The target is a DUF1450 domain-containing protein from Bacillales.

Target sequence: MSLGLVVVEVCTRNSIATLPLEDLEDEFPEVAVMRTDCLTMCNMCRAVPYVMVGNKRVYAKTMDQCLELAKEAIAEEIKAFWEA

Starting minibinder sequence: SSPAEIAMAMKYVERAIEVLDLFADRGKMSDEDIEEFNKLKKEGLEALKKANEEVEKAADKLAKLIAKVKKKMRQ

Modelled complex:
């Protein structure tokens, strides 16, 4: 019913890819985590941890901060989908 | 099904197609998955089109009645 509402796309070359990001699917059943070789974000790919949450770019100075911001973006996207 | 539930289902069909389009674009789908997706996408888009057409027809009829009642209230 709610599967795949929010795609979290992760560049495999980015530092955040070392985290077990698929655990987000357990916390948010609406989430699908997809790892992609290159998201054409060359300036950011090696500079900071980042993910795409839907169409939003989420980034931070540390992987933990980026993950927390990603969870916030996921929750907002789920809320927005059902409230629109 | 309530009107709200129907609207949510239509939104989900659109989102699911978008997600599967993305999976296909990223090379995450087998040839068999792509074939099944193309069939389901066609069915889903046709269902959305029919639903939109029926809603537009109902909206037109309701709008005409509103106009009729407004005219009567001005007399």
């Amino acid at each position: 019913m709610s599967l795949g509402l929010v795609v979290v796309e992760v560049c495999t070359r980015n530092s955040i890819a070392t985290l077990p990001l698929e655990d987000l699917e357990d916390e948010f059943p609406e989430v699908a985590v997809m790892r992609t070789d290159c998201l054409t974000m060359c300036n950011m790919c090696r500079a900071v941890p980042y993910v795409m949450v839907g169409n939003k770019r989420v980034y931070a100075k540390t992987m933990d901060q980026c993950l927390e911001l990603a969870k916030e973006a996921i929750a907002e996207e789920i809320k927005a989908f059902w409230e629109a | 099904s309530s009107p709200a539930e129907i609207a949510m289902a239509m939104k989900y069909v659109e989102r699911a197609i978008e997600v599967l389009d993305l999976f296909a674009d990223r090379g995450k789908m087998s040839d068999e998955d792509i074939e099944e997706f193309n069939k389901l996408k066609k069915e889903g888009l046709e269902a959305l089109k029919k639903a939109n057409e029926e809603v537009e027809k109902a909206a037109d009829k309701l709008a005409k009645l509103i106009a009729k009642v407004k005219k009567k209230m001005r007399q």

The structures and binding effects described here are model predictions, so experiments might show something different.

The first candidate, Y12Q+V19T, changes the binder's first helix. Y12 lies against target M1, S2 and L5 and hydrogen-bonds to the L3 backbone, while V19 touches target V7. Predicted binding is about unchanged, and the starting design stays. Q12 turns to target F81 and W82, and T19 adds a hydrogen bond to the target's G4 backbone, so opposing effects may be cancelling.

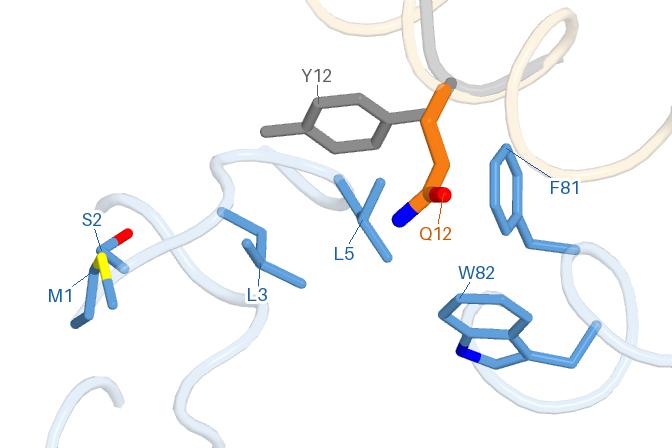
Y12Q, with the old side chain in gray, the new one in orange, and target M1, S2, L3, L5, F81 and W82 in blue. In every panel, a dashed line is a polar contact in that particular model; only those that persist from model to model count as bonds in the text.

K11T+R15Y replaces two basic residues on that helix. Both touch target F81, with K11 hydrogen-bonding to its backbone and R15 to that of target L5. The pair is predicted to impair binding. No reliable complex emerges, but neither replacement seems likely to reproduce those backbone bonds.

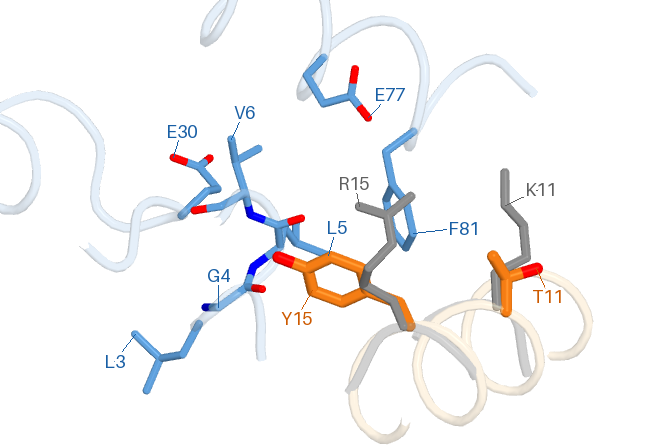
K11T+R15Y laid onto the earlier design's pose, near target G4, L5, E77 and F81.

R15L+L22E removes the same arginine from beside target L5 and F81, along with a leucine resting on target V7 and M34. The result is a predicted loss. The binder's placement becomes uncertain, and either a missing hydrogen bond or a carboxylate on a nonpolar patch could be responsible.

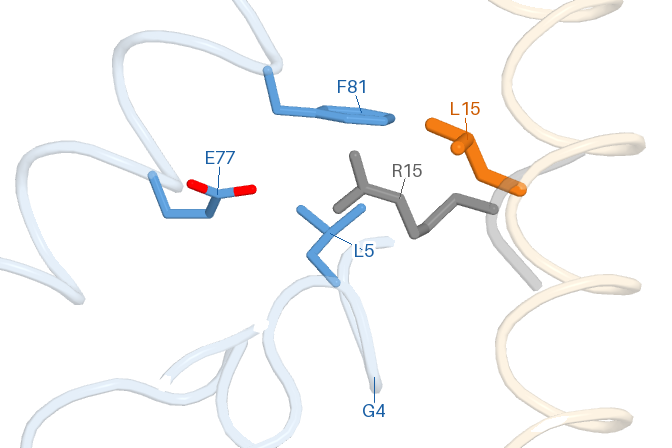
R15L superimposed on the earlier design's pose, with target G4, L5, E77 and F81.

V19T alone changes the valine beside target V7. It is predicted to improve binding and gives the best design so far. T19 keeps the V7 contact, touches target G4 and hydrogen-bonds to its backbone, although binder Y12 slips off target L5. Threonine is nearly valine's shape, so it probably adds a polar bond without needing more room.

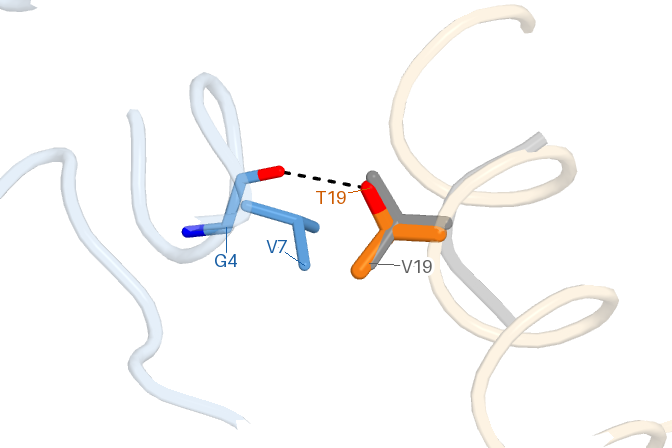
V19T beside target G4 and V7.

With T19 carried forward, F23Y adds a hydroxyl to the first-helix ring covering target A32 and M34. This brings a predicted loss. Y23 retains only M34, and binder T19 no longer nestles against target G4. The hydroxyl may fit this nonpolar spot poorly and nudge the helix.

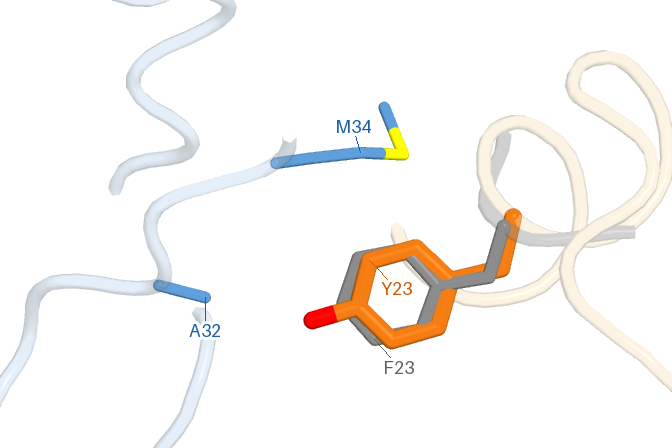
F23Y with target A32 and M34.

T19H puts a ring in place of the threonine that meets target G4 and V7. It is predicted to impair binding severely. There is no dependable bound arrangement, and histidine is probably too bulky so close to the target backbone.

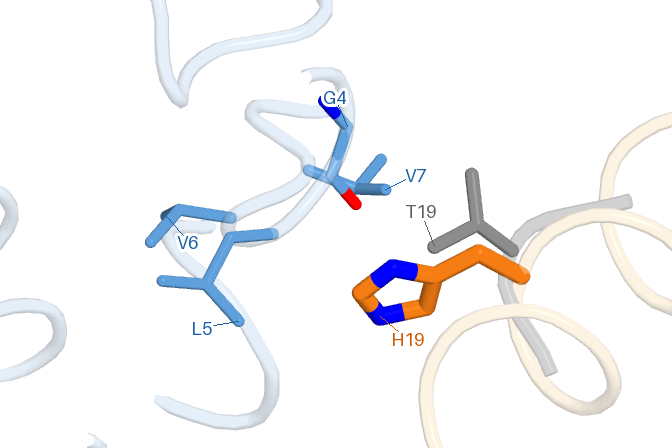
T19H alongside target G4, L5, V6 and V7.

In T19I+L22E, the binder trades its hydroxyl at target G4 and its leucine at target V7 and M34. A large predicted loss follows, with no convincing complex. Isoleucine is larger and cannot make the side-chain hydrogen bond, while glutamate brings charge to a greasy surface, so either could contribute.

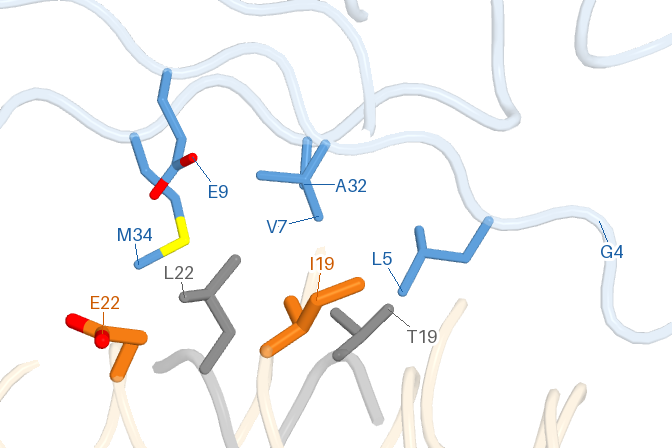
T19I+L22E facing target G4, V7, E9 and M34.

M8I+K28D alters both ends of the binding helix. M8 leans on target W82, while K28, in the following loop, touches target M34 and hydrogen-bonds to the R35 backbone. Together they are predicted to impair binding greatly, and the geometry is unresolved. Branched isoleucine may suit the tryptophan less well, or aspartate may fail to replace lysine's long reach and donor group.

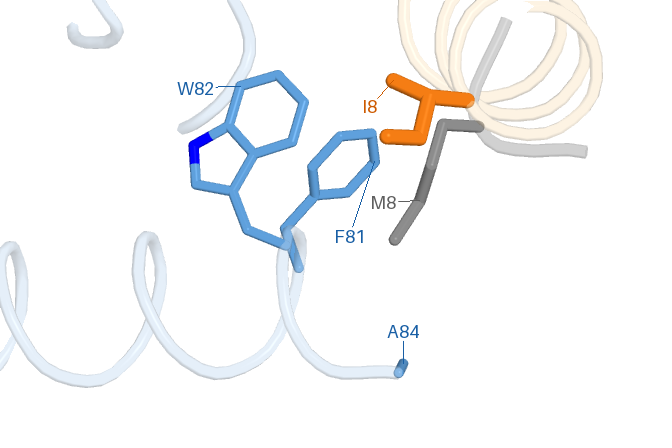
M8I near target F81, W82 and A84.

N38K changes a second-helix residue that has no lasting contact with the target. Predicted binding stays about level, and the substitution is not kept. Lysine finds no steady partner either, which likely explains the indifference.

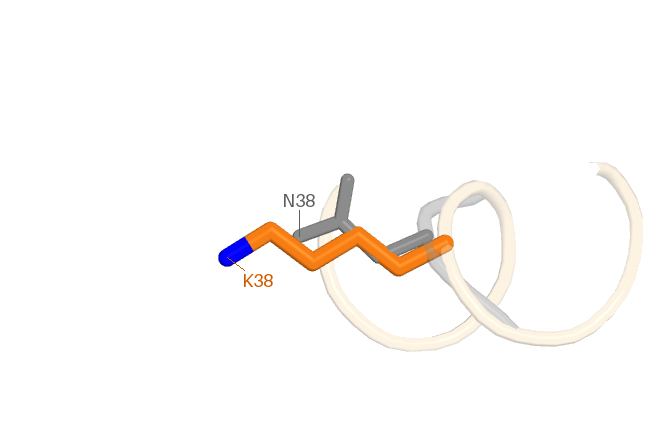
N38K, with no target residue close enough to draw.

T19H+K28I replaces two residues that hydrogen-bond to the target backbone, at G4 and R35 respectively. The predicted loss is large, and the binder cannot be placed reliably. Histidine alone already does comparable damage, so this says little about isoleucine at 28.

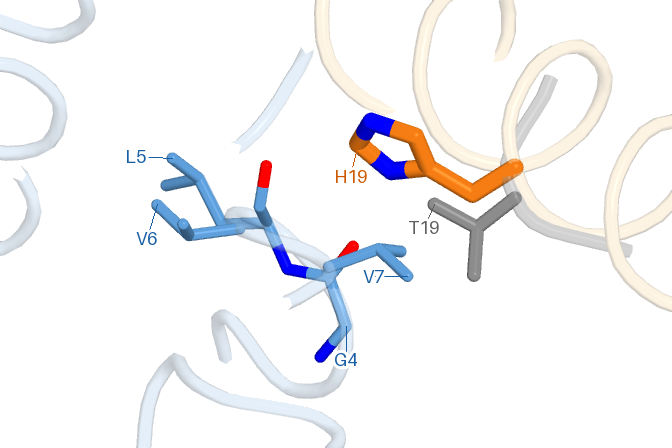
T19H overlaid on the earlier design's pose, with target G4 through V7.

Y12L+F23K removes two aromatic rings, Y12 at target S2 and L3, and F23 at target A32 and M34. This is predicted to impair binding sharply. Without a trustworthy structure, the plausible causes are the loss of tyrosine's bond to the target backbone and a charge on the nonpolar patch.

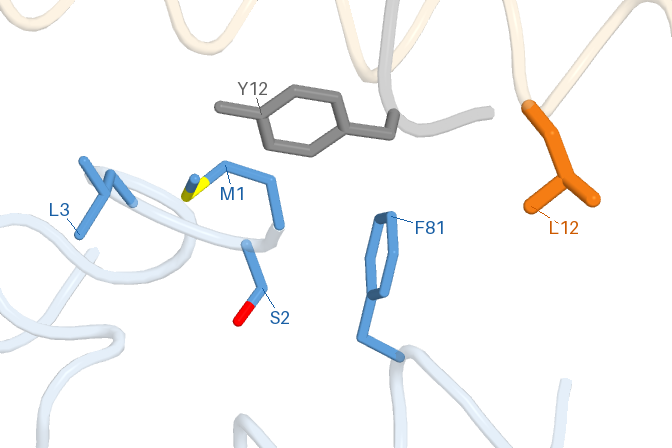
Y12L set onto the earlier design's pose, near target M1, S2, L3 and F81.

R15Y by itself replaces the arginine that spans target L5 and F81. The outcome is a large predicted loss, with no well-defined complex. A rigid ring presumably cannot both lie along these residues and reach the L5 backbone as arginine does.

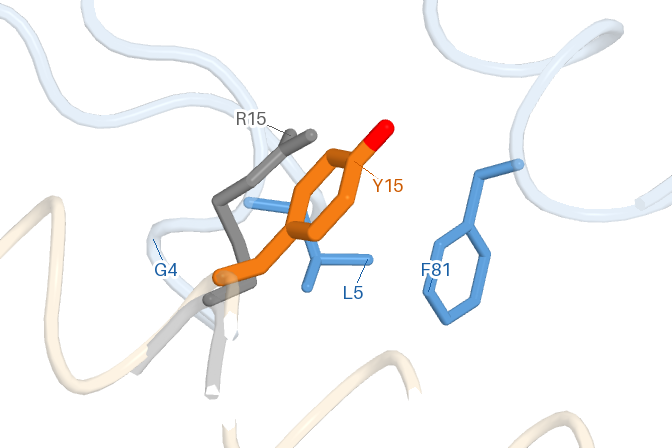
R15Y with target G4, L5 and F81.

M8R+E14K changes the methionine on target W82 and a first-helix glutamate with no steady target partner. The pair yields a predicted gain and becomes the best design so far. R8 still rests on W82, K14 makes no lasting contact, and binder K11 loses its bond to the target's F81 backbone. These contacts do not explain the gain, though added positive charge may suit this acidic target.

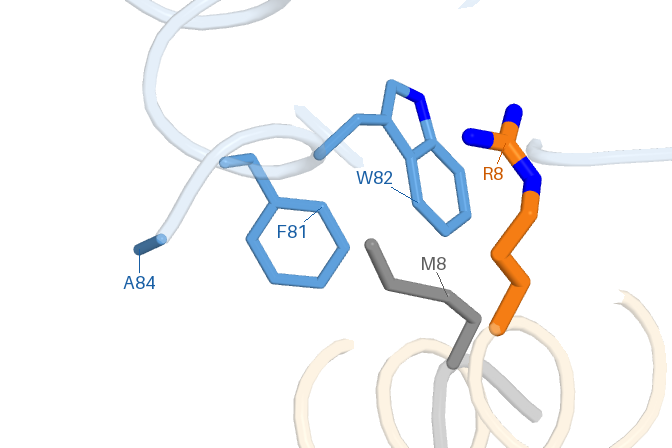
M8R beside target F81, W82 and A84.

R8M+K70R restores methionine at target W82 and changes a third-helix lysine that has no stable target contact in this design. It is predicted to impair binding. M8 touches W82, R70 remains unengaged, and binder Y12 regains target L5, none of which accounts for the loss.

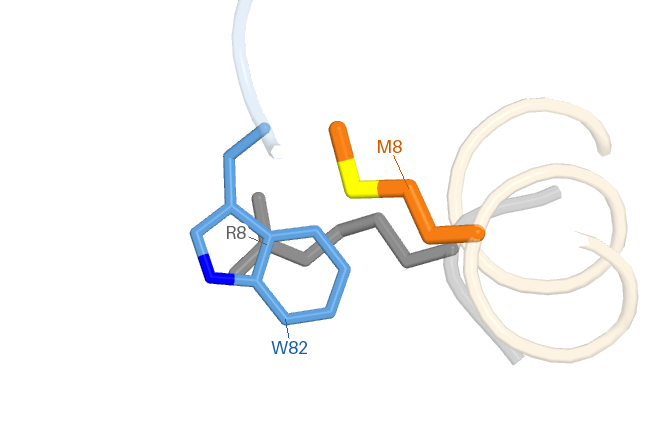
R8M next to target W82.

K11R+F23M changes the lysine that now touches target F81 and bonds to the A84 backbone, plus the phenylalanine on target M34. A predicted loss results. R11 contacts both target residues but bonds to F81 instead, and M23 stays on M34. The shifted bond or the missing flat ring could be the cost.

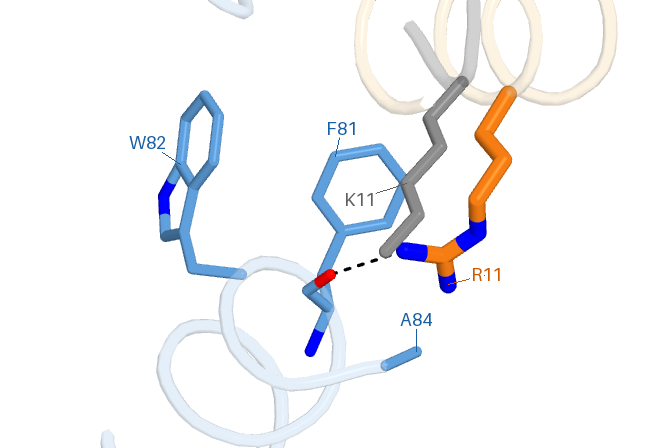
K11R among target F81, W82 and A84.

R8M+A51G pairs the reversion at target W82 with a change to a loop alanine that lacks steady target contact. It is predicted to improve binding greatly, making this the best design so far. M8 keeps W82, and G51 stays unengaged. Elsewhere, binder K11 gains a bond to the target's W82 backbone, Y12 regains target L5, and F23 regains target A32. Glycine may let the helices settle more favorably, since the same reversion fares poorly with K70R, but A51G is never tested alone.

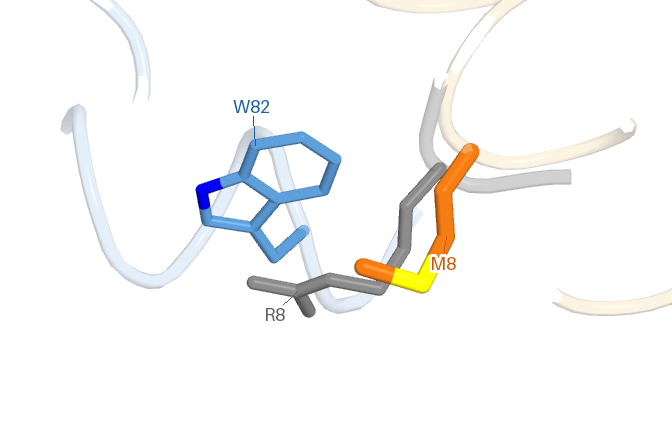
R8M against target W82.

L22F enlarges the leucine lying on target V7 and M34. There is little predicted change in binding, so leucine stays. F22 keeps both contacts and reaches target E9, but binder R26 stops lying against E9, which may make it an even trade.

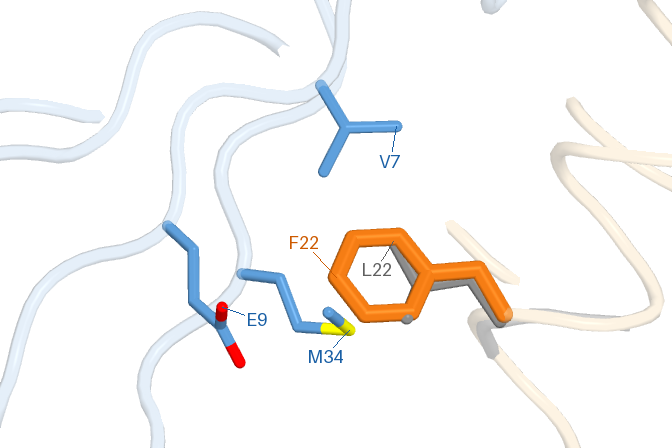
L22F with target V7, E9 and M34.

The best design overall is E14K+V19T+A51G, a large predicted gain over the start.

Final sequence: SSPAEIAMAMKYVKRAIETLDLFADRGKMSDEDIEEFNKLKKEGLEALKKGNEEVEKAADKLAKLIAKVKKKMRQ

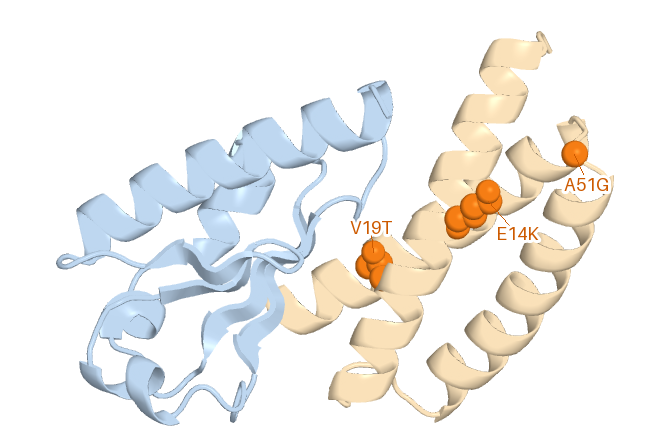
The whole final complex, with the target in pale blue, the binder in pale orange, and side chains that differ from the start as orange spheres.

The predictions favor a first helix that combines nonpolar contact with hydrogen bonds to the target backbone. Single substitutions give the clearest guidance: a small hydroxyl-bearing threonine at binder position 19 for target G4, arginine at 15 for target L5 and F81, and phenylalanine at 23 for target A32 and M34. Position 22 accepts leucine or phenylalanine against target V7 and M34. Less directly supported are M8 on target W82, Y12 along the target's N-terminus, and K11 and K28 reaching the target backbone at the C-terminus and R35, respectively.

The confidently modelled final complex also pairs binder R15 with target E77, R26 with target E9, and R74 with target D23, E25 and D26. Along with R74, the third helix places I66 on target L3, K70 on target E25 and A32, and M73 on target M34, though these contacts are not tested individually. K14 and G51 accompany predicted gains without steady contacts of their own.

The predictions disfavor histidine at 19 and tyrosine at 15 or 23. On the weaker evidence of paired substitutions, they also argue against charges at 22 or 23 and against giving up the lysines that bond to the target backbone.